An exposed backbone edge needs hydrogen-bond partners, nonpolar side chains need cover from water, and nearby acidic groups need solvent or a countercharge. A binder has to reconcile these demands at this site on a TrkA family potassium uptake protein from an Erysipelotrichia bacterium. All structures and effects on binding described here are computed, not measured.

Target sequence: MSKINTNKLTIIVGCGRLGAELANSISDNNGDVIIIDQNKDSLRRLSFSFGGIATVKDGTDIDVLKEVNIEKAGTVIAVTDDENTNIMIALMAKKYFNVKNVILRVHDNSKQPLYNDTDIHVICPSELTSKAVKEMMGGGK

Starting nanobody, numbered sequentially along its chain: QVQLQESGGGLVQAGGSLRLSCAASGNTLIPGRMGWYRQAPGKEREFVAAIDLNGGTKYADSVKGRFTISRDNAKNTVYLQMNSLKPEDTAVYYCASLKDKYWGQGTQVTVSS

Co-folded model of the target and the binder:
């Protein structure tokens, strides 16, 4: 699906390769996006055309999340390099701030009991990649 | 939620200089690409200069070497230093943000011969 609902604010925590790619894409499709990273050097990944908003702050800080207007965000995406940080942000967004669309990146599913009874959308890149490779190896129907 | 306010315009003789400022609301939020545009009476609004979040710049050919765009992210302010001004630089100058979705009210620059 090439269409993303970008009519509402998207908050991305983590400006690594995935976070920056998502931020650039949302901005290029005229979506409203705020991206948070503690390291200002990570912002170099944002393109010249990036028209959203960035902040160099701690994305686990509730006051920072309020400052970026998380209470009115349609989507929160937690994609820092620290899985435990991502889980904390996702749970705060879903359970405390009642954000409807929360996306969480994890390294593996070992901590699934922390979030498996929520409707948080979980992305595990190693699992997705493994599944794709197996299909290319000629996996059966 | 972003409000833009231009200042620094005025009347100047040809060859003179002015520095325009564009202040954005919000203390710790860093807007991405910011730009300056201008519109002379009876003409279409035209691009002047842009600066990205990391300090990368782009200029219209008509102003290269004379105008310099810069930003101070701590103050949420973008500047346009205009040197060697010509009468054809006379226009209302507008600051723009967020892929030109948000515009300031404009500041008049008049360059007399």
């Amino acid at each position: 699906m090439s269409k993303i609902n970008t009519n509402k604010l998207t908050i991305i925590v983590g400006c690594g390769r995935l976070g920056a790619e998502l931020a650039n894409s949302i901005s290029d499709n005229n979506g409203d996006v705020i991206i948070i990273d503690q390291n200002k050097d990570s912002l170099r990944r944002l393109s010249f055309s990036f028209g959203g908003i960035a902040t160099v702050k701690d994305g686990t800080d509730i006051d920072v999340l309020k400052e970026v207007n998380i209470e009115k965000a349609g989507t929160v995406i937690a994609v820092t390099d620290d899985e435990n940080t991502n889980i904390m942000i996702a749970l705060m967004a879903k359970k405390y701030f009642n954000v409807k669309n929360v996306i969480l990146r994890v390294h593996d599913n070992s901590k699934q009991p922390l979030y498996n009874d929520t409707d948080i959308h979980v992305i595990c890149p190693s699992e997705l990649t493994s599944k794709a490779v197996k299909e290319m190896m000629g996996g059966g129907k | 939620q972003v409000q833009l306010q231009e200042s620094g315009g005025g009347l100047v003789q040809a060859g003179g200089s002015l520095r325009l400022s564009c202040a954005a609301s919000g203390n710790t939020l860093i807007p991405g690409r910011m730009g300056w545009y201008r519109q002379a009476p009876g003409k279409e609004r035209e691009f002047v200069a842009a600066i990205d979040l990391n300090g990368g710049t782009k200029y219209a050919d008509s102003v290269k070497g004379r105008f310099t765009i810069s930003r101070d992210n701590a103050k949420n302010t973008v500047y346009l230093q205009m040197n060697s001004l010509k009468p054809e630089d006379t226009a209302v100058y507008y600051c723009a943000s967020l892929k030109d979705k948000y515009w300031g009210q404009g500041t008049q620059v008049t360059v007399s011969s």

In the starting model, the binder's CDR1 runs along a target loop and strand, with Ile30, Gly32 and Arg33 forming backbone hydrogen bonds to target Ala54, Gly52 and Phe50, respectively. CDR2 meets target Leu43, Arg44 and Phe48, and CDR3 reaches target Asp28 and Asp32.

Trial 1 is K101G, and the prediction suggests much poorer binding. Binder Lys101, in CDR3, forms a salt bridge with target Asp32 and a hydrogen bond to the backbone of target Asn30. Glycine has no side chain to do either, and the variant finds no reliable pose. The lysine probably serves as an anchor, so it stays.

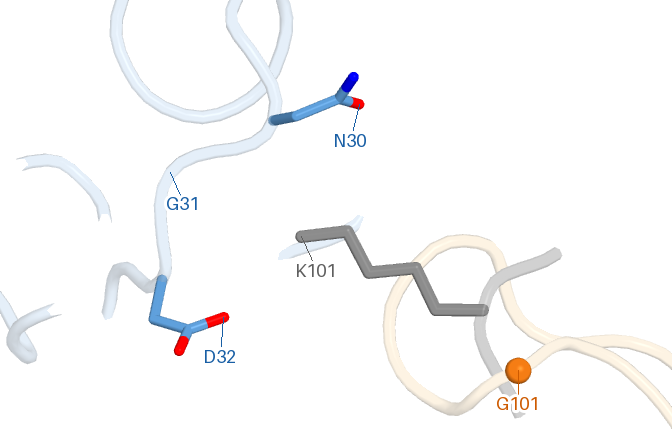
K101G near target Asn30, Gly31 and Asp32, with the old side chain in gray, the new one in orange and target residues in blue. Dashes in these pictures mark polar contacts in a single prediction; the text follows the consensus of the predictions, so the two can differ.

In trial 2, the sequence containing D52Q is predicted to bind far more loosely. Binder Asp52, in CDR2, rests against target Phe48. Glutamine is longer and uncharged, and with it the complex cannot be modelled with confidence. That one contact does not explain so large a loss. Asp52 is retained.

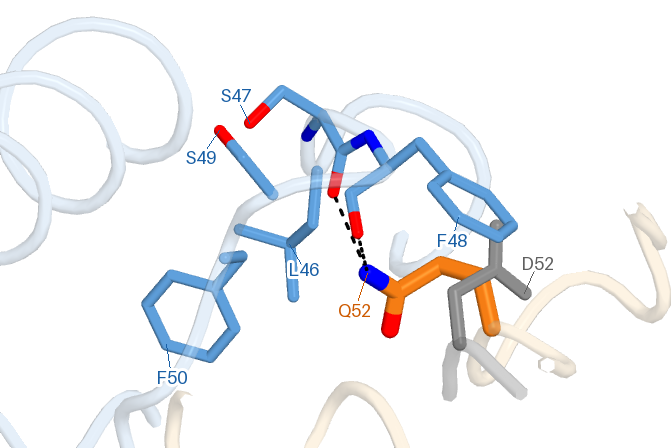
D52Q beside the target loop from Leu46 to Phe50.

Trial 3 is L29F, which on its own appears roughly neutral for predicted binding. Binder Leu29, in CDR1, lies on Ile53 and Thr55 of the target strand, whereas phenylalanine touches only Ile53. Binder Lys99 also stops packing on target Ser27. The larger ring brings no evident benefit, and the starting design remains the best so far.

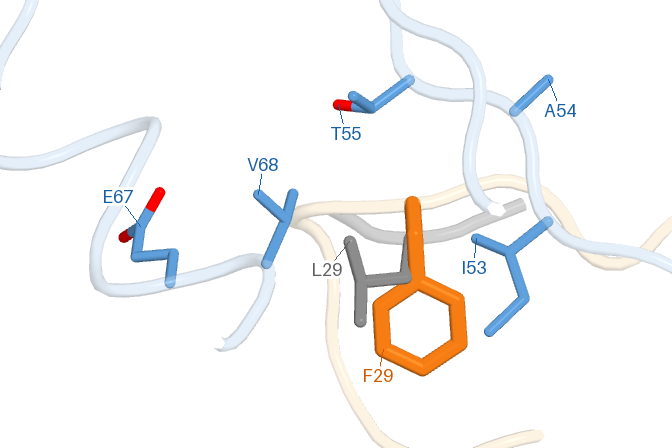
L29F with target Ile53, Thr55, Glu67 and Val68.

For trial 4, D52V, predicted binding is greatly worsened. A nonpolar valine might seem a better neighbor for target Phe48 than aspartate, yet no dependable pose emerges. Since glutamine also fares badly, the short carboxylate may help hold CDR2 in shape, although the target contacts cannot show this. The substitution is dropped.

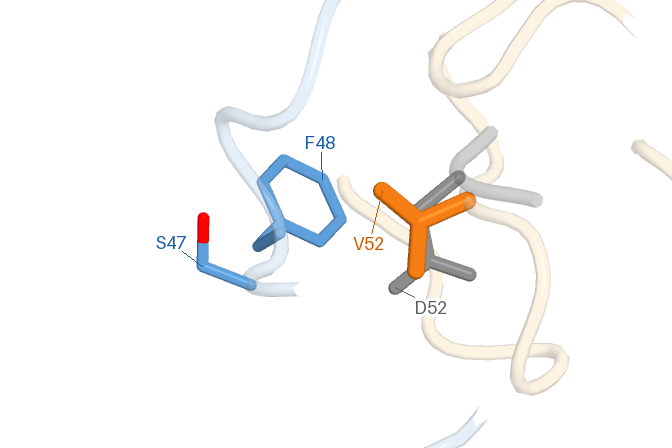
D52V next to target Ser47 and Phe48.

Upon G32F, in trial 5, the complex is predicted to form about as readily. Phenylalanine keeps the backbone hydrogen bond from binder Gly32 to target Gly52 and adds packing on target Leu46 and Phe50. However, the flanking backbone bonds from binder Ile30 and Arg33 disappear, as does the packing of binder Thr28 on target Lys57. New nonpolar contact seems to be offset by poorer backbone pairing, and Gly32 stays.

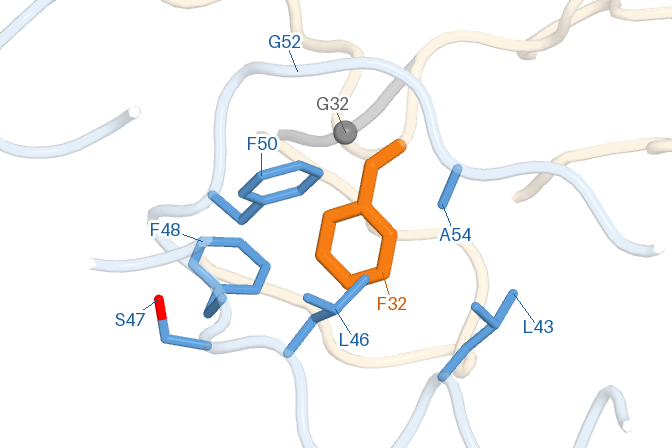
G32F among target Leu43, Leu46, Phe50 and Gly52.

The T28L variant of trial 6 is expected to be about as able to bind as the best design so far. Binder Thr28, in CDR1, lies against target Lys57 and hydrogen-bonds to target Glu67. Leucine keeps the first contact and gives up the second, while binder Lys99 loses its packing on target Ser27. The hydroxyl therefore looks dispensable, but leucine offers no gain and is not adopted.

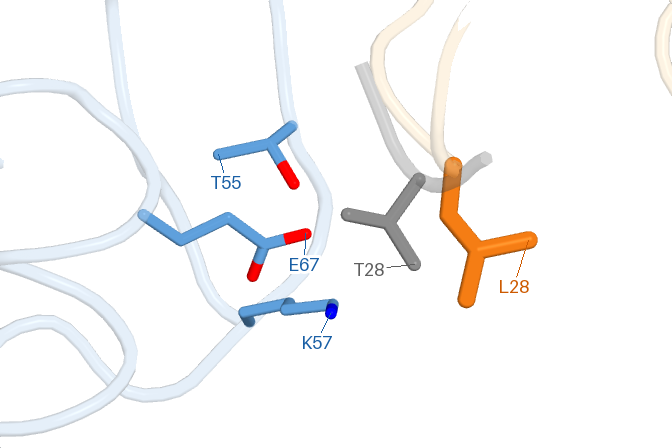
T28L with target Thr55, Lys57 and Glu67.

Modelling G32N in trial 7 suggests much poorer binding. The backbone bond from binder Gly32 to target Gly52 can no longer be assessed, because no credible pose is found. Size alone is an unlikely cause, as phenylalanine is tolerated. More plausibly, a polar amide is poorly accommodated beside target Leu46 and Phe50. Glycine is kept.

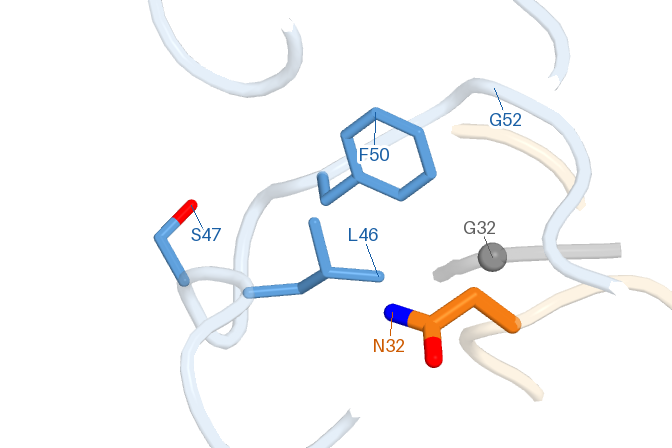
G32N near target Leu46, Ser47, Phe50 and Gly52.

In trial 8, the sequence containing T28I is predicted to bind more tightly. Isoleucine gives up threonine's hydrogen bond to target Glu67, but packs on target Thr55, Lys57 and Glu67, and gains a hydrogen bond to Thr55 through the backbone. Binder Leu29 now reaches target Val68, binder Pro31 meets target Ile53, and binder Leu53 meets target Ala54, though binder Lys99 loses its packing on target Ser27.

Isoleucine combines the nonpolar surface of leucine with the β-branching of threonine, which favors an extended backbone. That combination may explain why it helps where leucine does not. T28I becomes the best design so far.

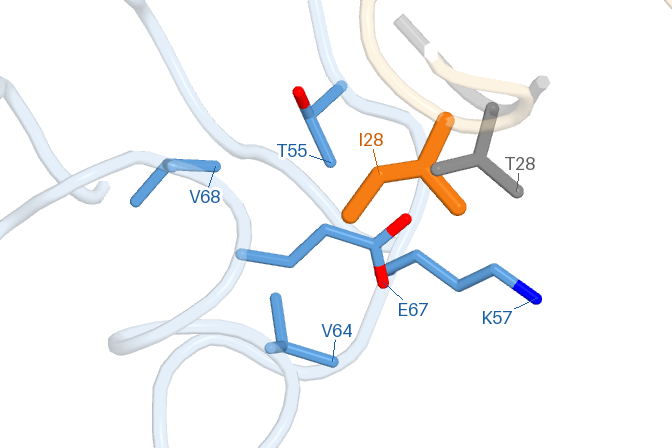
T28I with target Thr55, Lys57, Val64, Glu67 and Val68.

Trial 9 is R33L, which by itself appears to favor binding in the model. Like arginine, leucine at this CDR1 position packs on target Phe48 and keeps the backbone bond to target Phe50. Binder Lys99 gains contact with target Ser49. Arginine has no salt bridge to the target here, so leucine may cover the aromatic ring without the cost of partly burying a charge. R33L is carried forward with T28I.

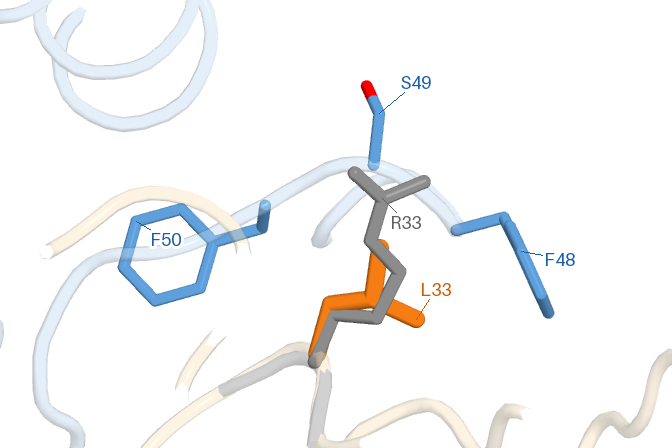
R33L against target Phe48, Ser49 and Phe50.

For trial 10, L29F on this updated background, predicted binding is worsened. Phenylalanine touches target Ile53 and Val68, just as binder Leu29 now does. Packing on target Ala54 passes from binder Leu53 to binder Ile30, hinting at a small rearrangement. The same substitution was neutral earlier, so the more closely seated CDR1 may now have less room for a ring. Leu29 stays.

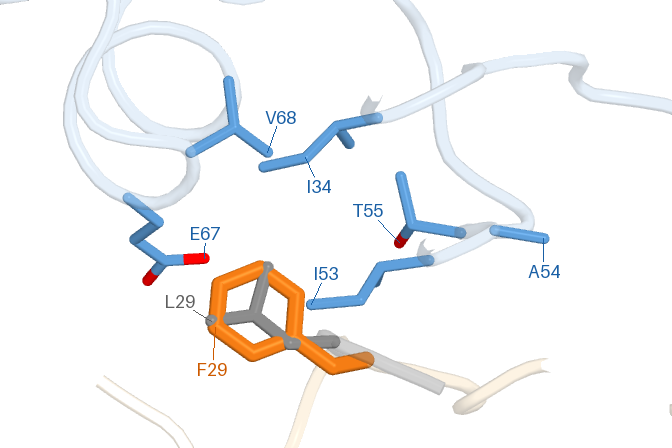
L29F among target Ile34, Ile53, Thr55 and Val68.

Upon L33I, in trial 11, the complex is expected to form about as readily. Isoleucine preserves both the packing on target Phe48 and the backbone bond to target Phe50, and also touches target Ser49. Either aliphatic isomer seems to cover this surface adequately, and Leu33 is retained.

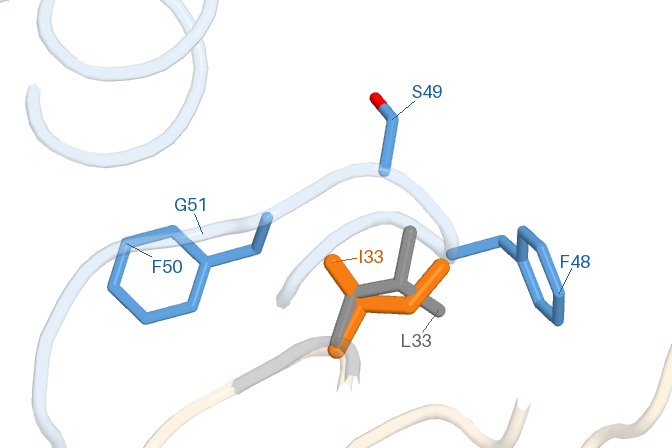
L33I beside target Phe48 through Gly51.

The L33P variant of trial 12 is predicted to leave the binder far less able to bind. Binder Leu33 pairs with the backbone of target Phe50 and covers Phe48, whereas the proline variant has no trustworthy pose. Proline lacks an amide hydrogen and restricts the backbone, either of which could disrupt the pairing. It is not taken forward.

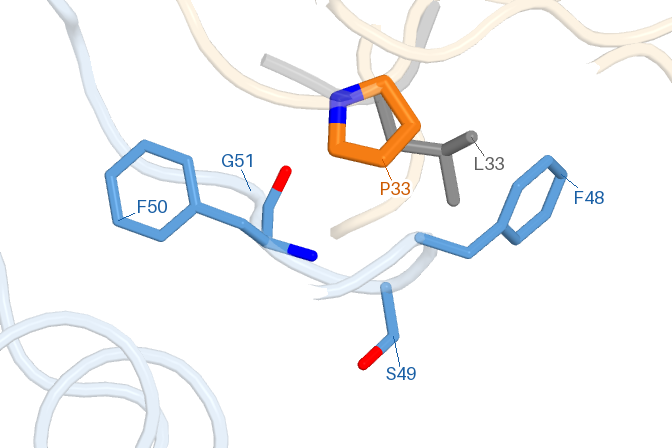
L33P, laid onto the earlier design's pose, with target Phe48 through Gly51.

Modelling L98G in trial 13 suggests better binding. Binder Leu98, in CDR3, lay on target Gly52 at the start but by now has no consistent target contact. Glycine only grazes target Gly51, and binder Lys99 loses its contact with target Ser49. These changes do not account for the gain, though removing bulk might let CDR3 settle more easily. L98G joins T28I and R33L in the best design so far.

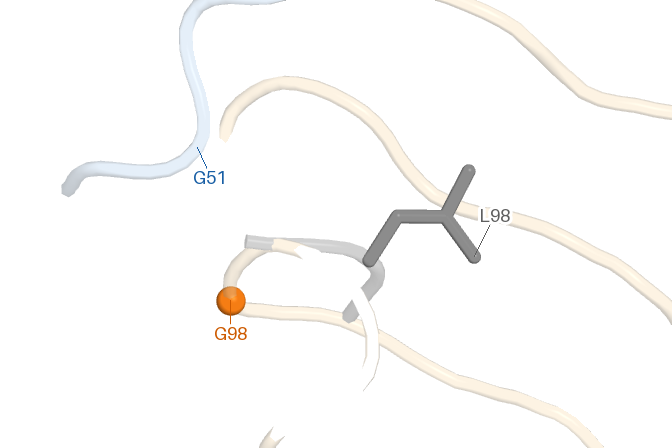
L98G near target Gly51, with the old binder laid onto the new pose.

In trial 14, the sequence containing L53P is predicted to bind far more loosely. Binder Leu53, in CDR2, packs on target Leu43 and Ala54. Proline touches target Phe48 instead, and the pose shifts. Binder Ile28 loses its backbone bond to target Thr55, and binder Leu29 leaves target Val68. Leu53 thus appears to help position the whole interface, and it stays.

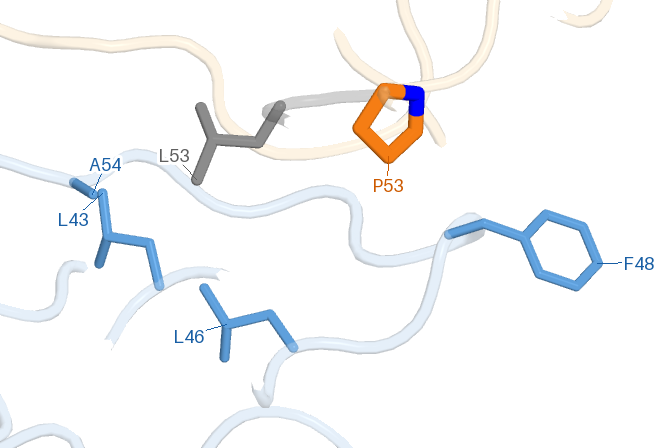
L53P with target Leu43, Leu46, Phe48 and Ala54.

Trial 15 is L33D, which taken alone appears to disfavor binding in the model. Aspartate keeps the backbone bond to target Phe50 but loses leucine's packing on target Phe48. A short, charged side chain is probably poor cover for that ring, so Leu33 remains.

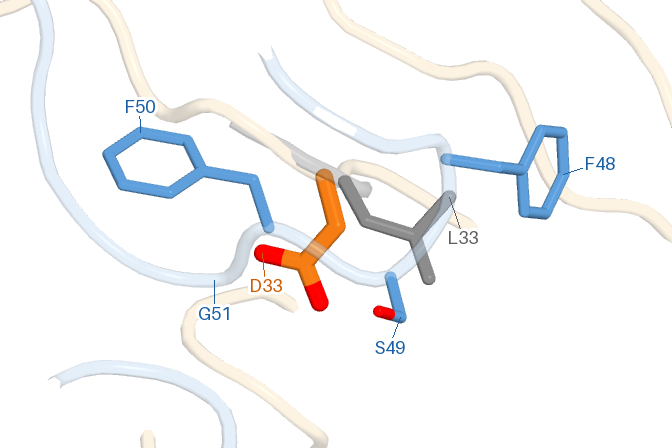
L33D next to target Phe48, Ser49 and Phe50.

For trial 16, L29W, predicted binding is worsened. Tryptophan keeps leucine's contact with target Ile53 and adds a hydrogen bond to the backbone of target Glu67, but no longer packs on target Val68. As with phenylalanine in trial 10, packing on target Ala54 passes from binder Leu53 to binder Ile30. The new bond apparently cannot make up for a poorer fit, and Leu29 is kept.

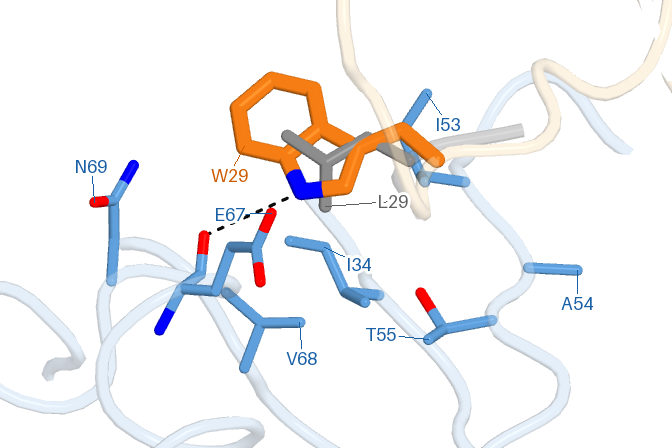
L29W among target Ile53, Thr55, Glu67 and Val68.

The best design overall carries T28I+R33L+L98G. It is predicted to bind far better than the starting nanobody, and its interface is modelled with confidence.

Final sequence: QVQLQESGGGLVQAGGSLRLSCAASGNILIPGLMGWYRQAPGKEREFVAAIDLNGGTKYADSVKGRFTISRDNAKNTVYLQMNSLKPEDTAVYYCASGKDKYWGQGTQVTVSS

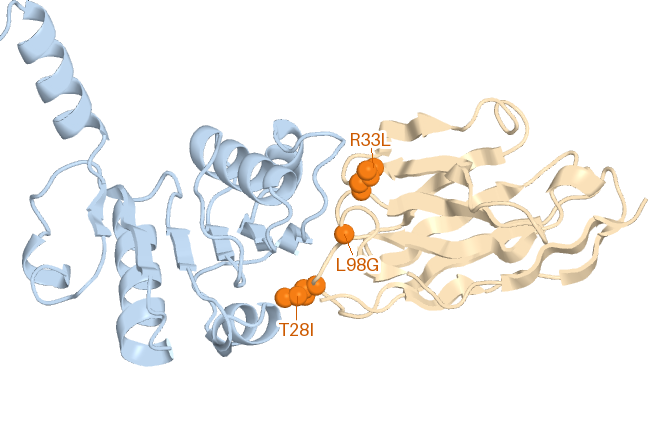
The final complex, with the target in pale blue, the binder in pale orange and the side chains that differ from the start as orange spheres.

For this target, the predictions favor a CDR1 that pairs through its backbone, from binder positions 28, 30, 32 and 33 to target Thr55, Ala54, Gly52 and Phe50, respectively. Its side chains do best as isoleucine at 28, leucine at 29 against target Ile53 and Val68, and leucine or isoleucine at 33 against target Phe48. Glycine suffices at 32, where phenylalanine is tolerated.

Beyond CDR1, the models favor binder Asp52 beside target Phe48, binder Leu53 on target Leu43 and Ala54, and glycine over leucine at 98. They favor keeping binder Lys101 paired with target Asp32. Binder Lys99 forms a second salt bridge, to target Asp28, and binder Asn54 hydrogen-bonds to the backbone of target Leu43, though neither was varied. The predictions argue against aromatic rings at 29, asparagine at 32, charged side chains at 33, proline at 33 or 53, glutamine or valine at 52, and removing the side chain at 101.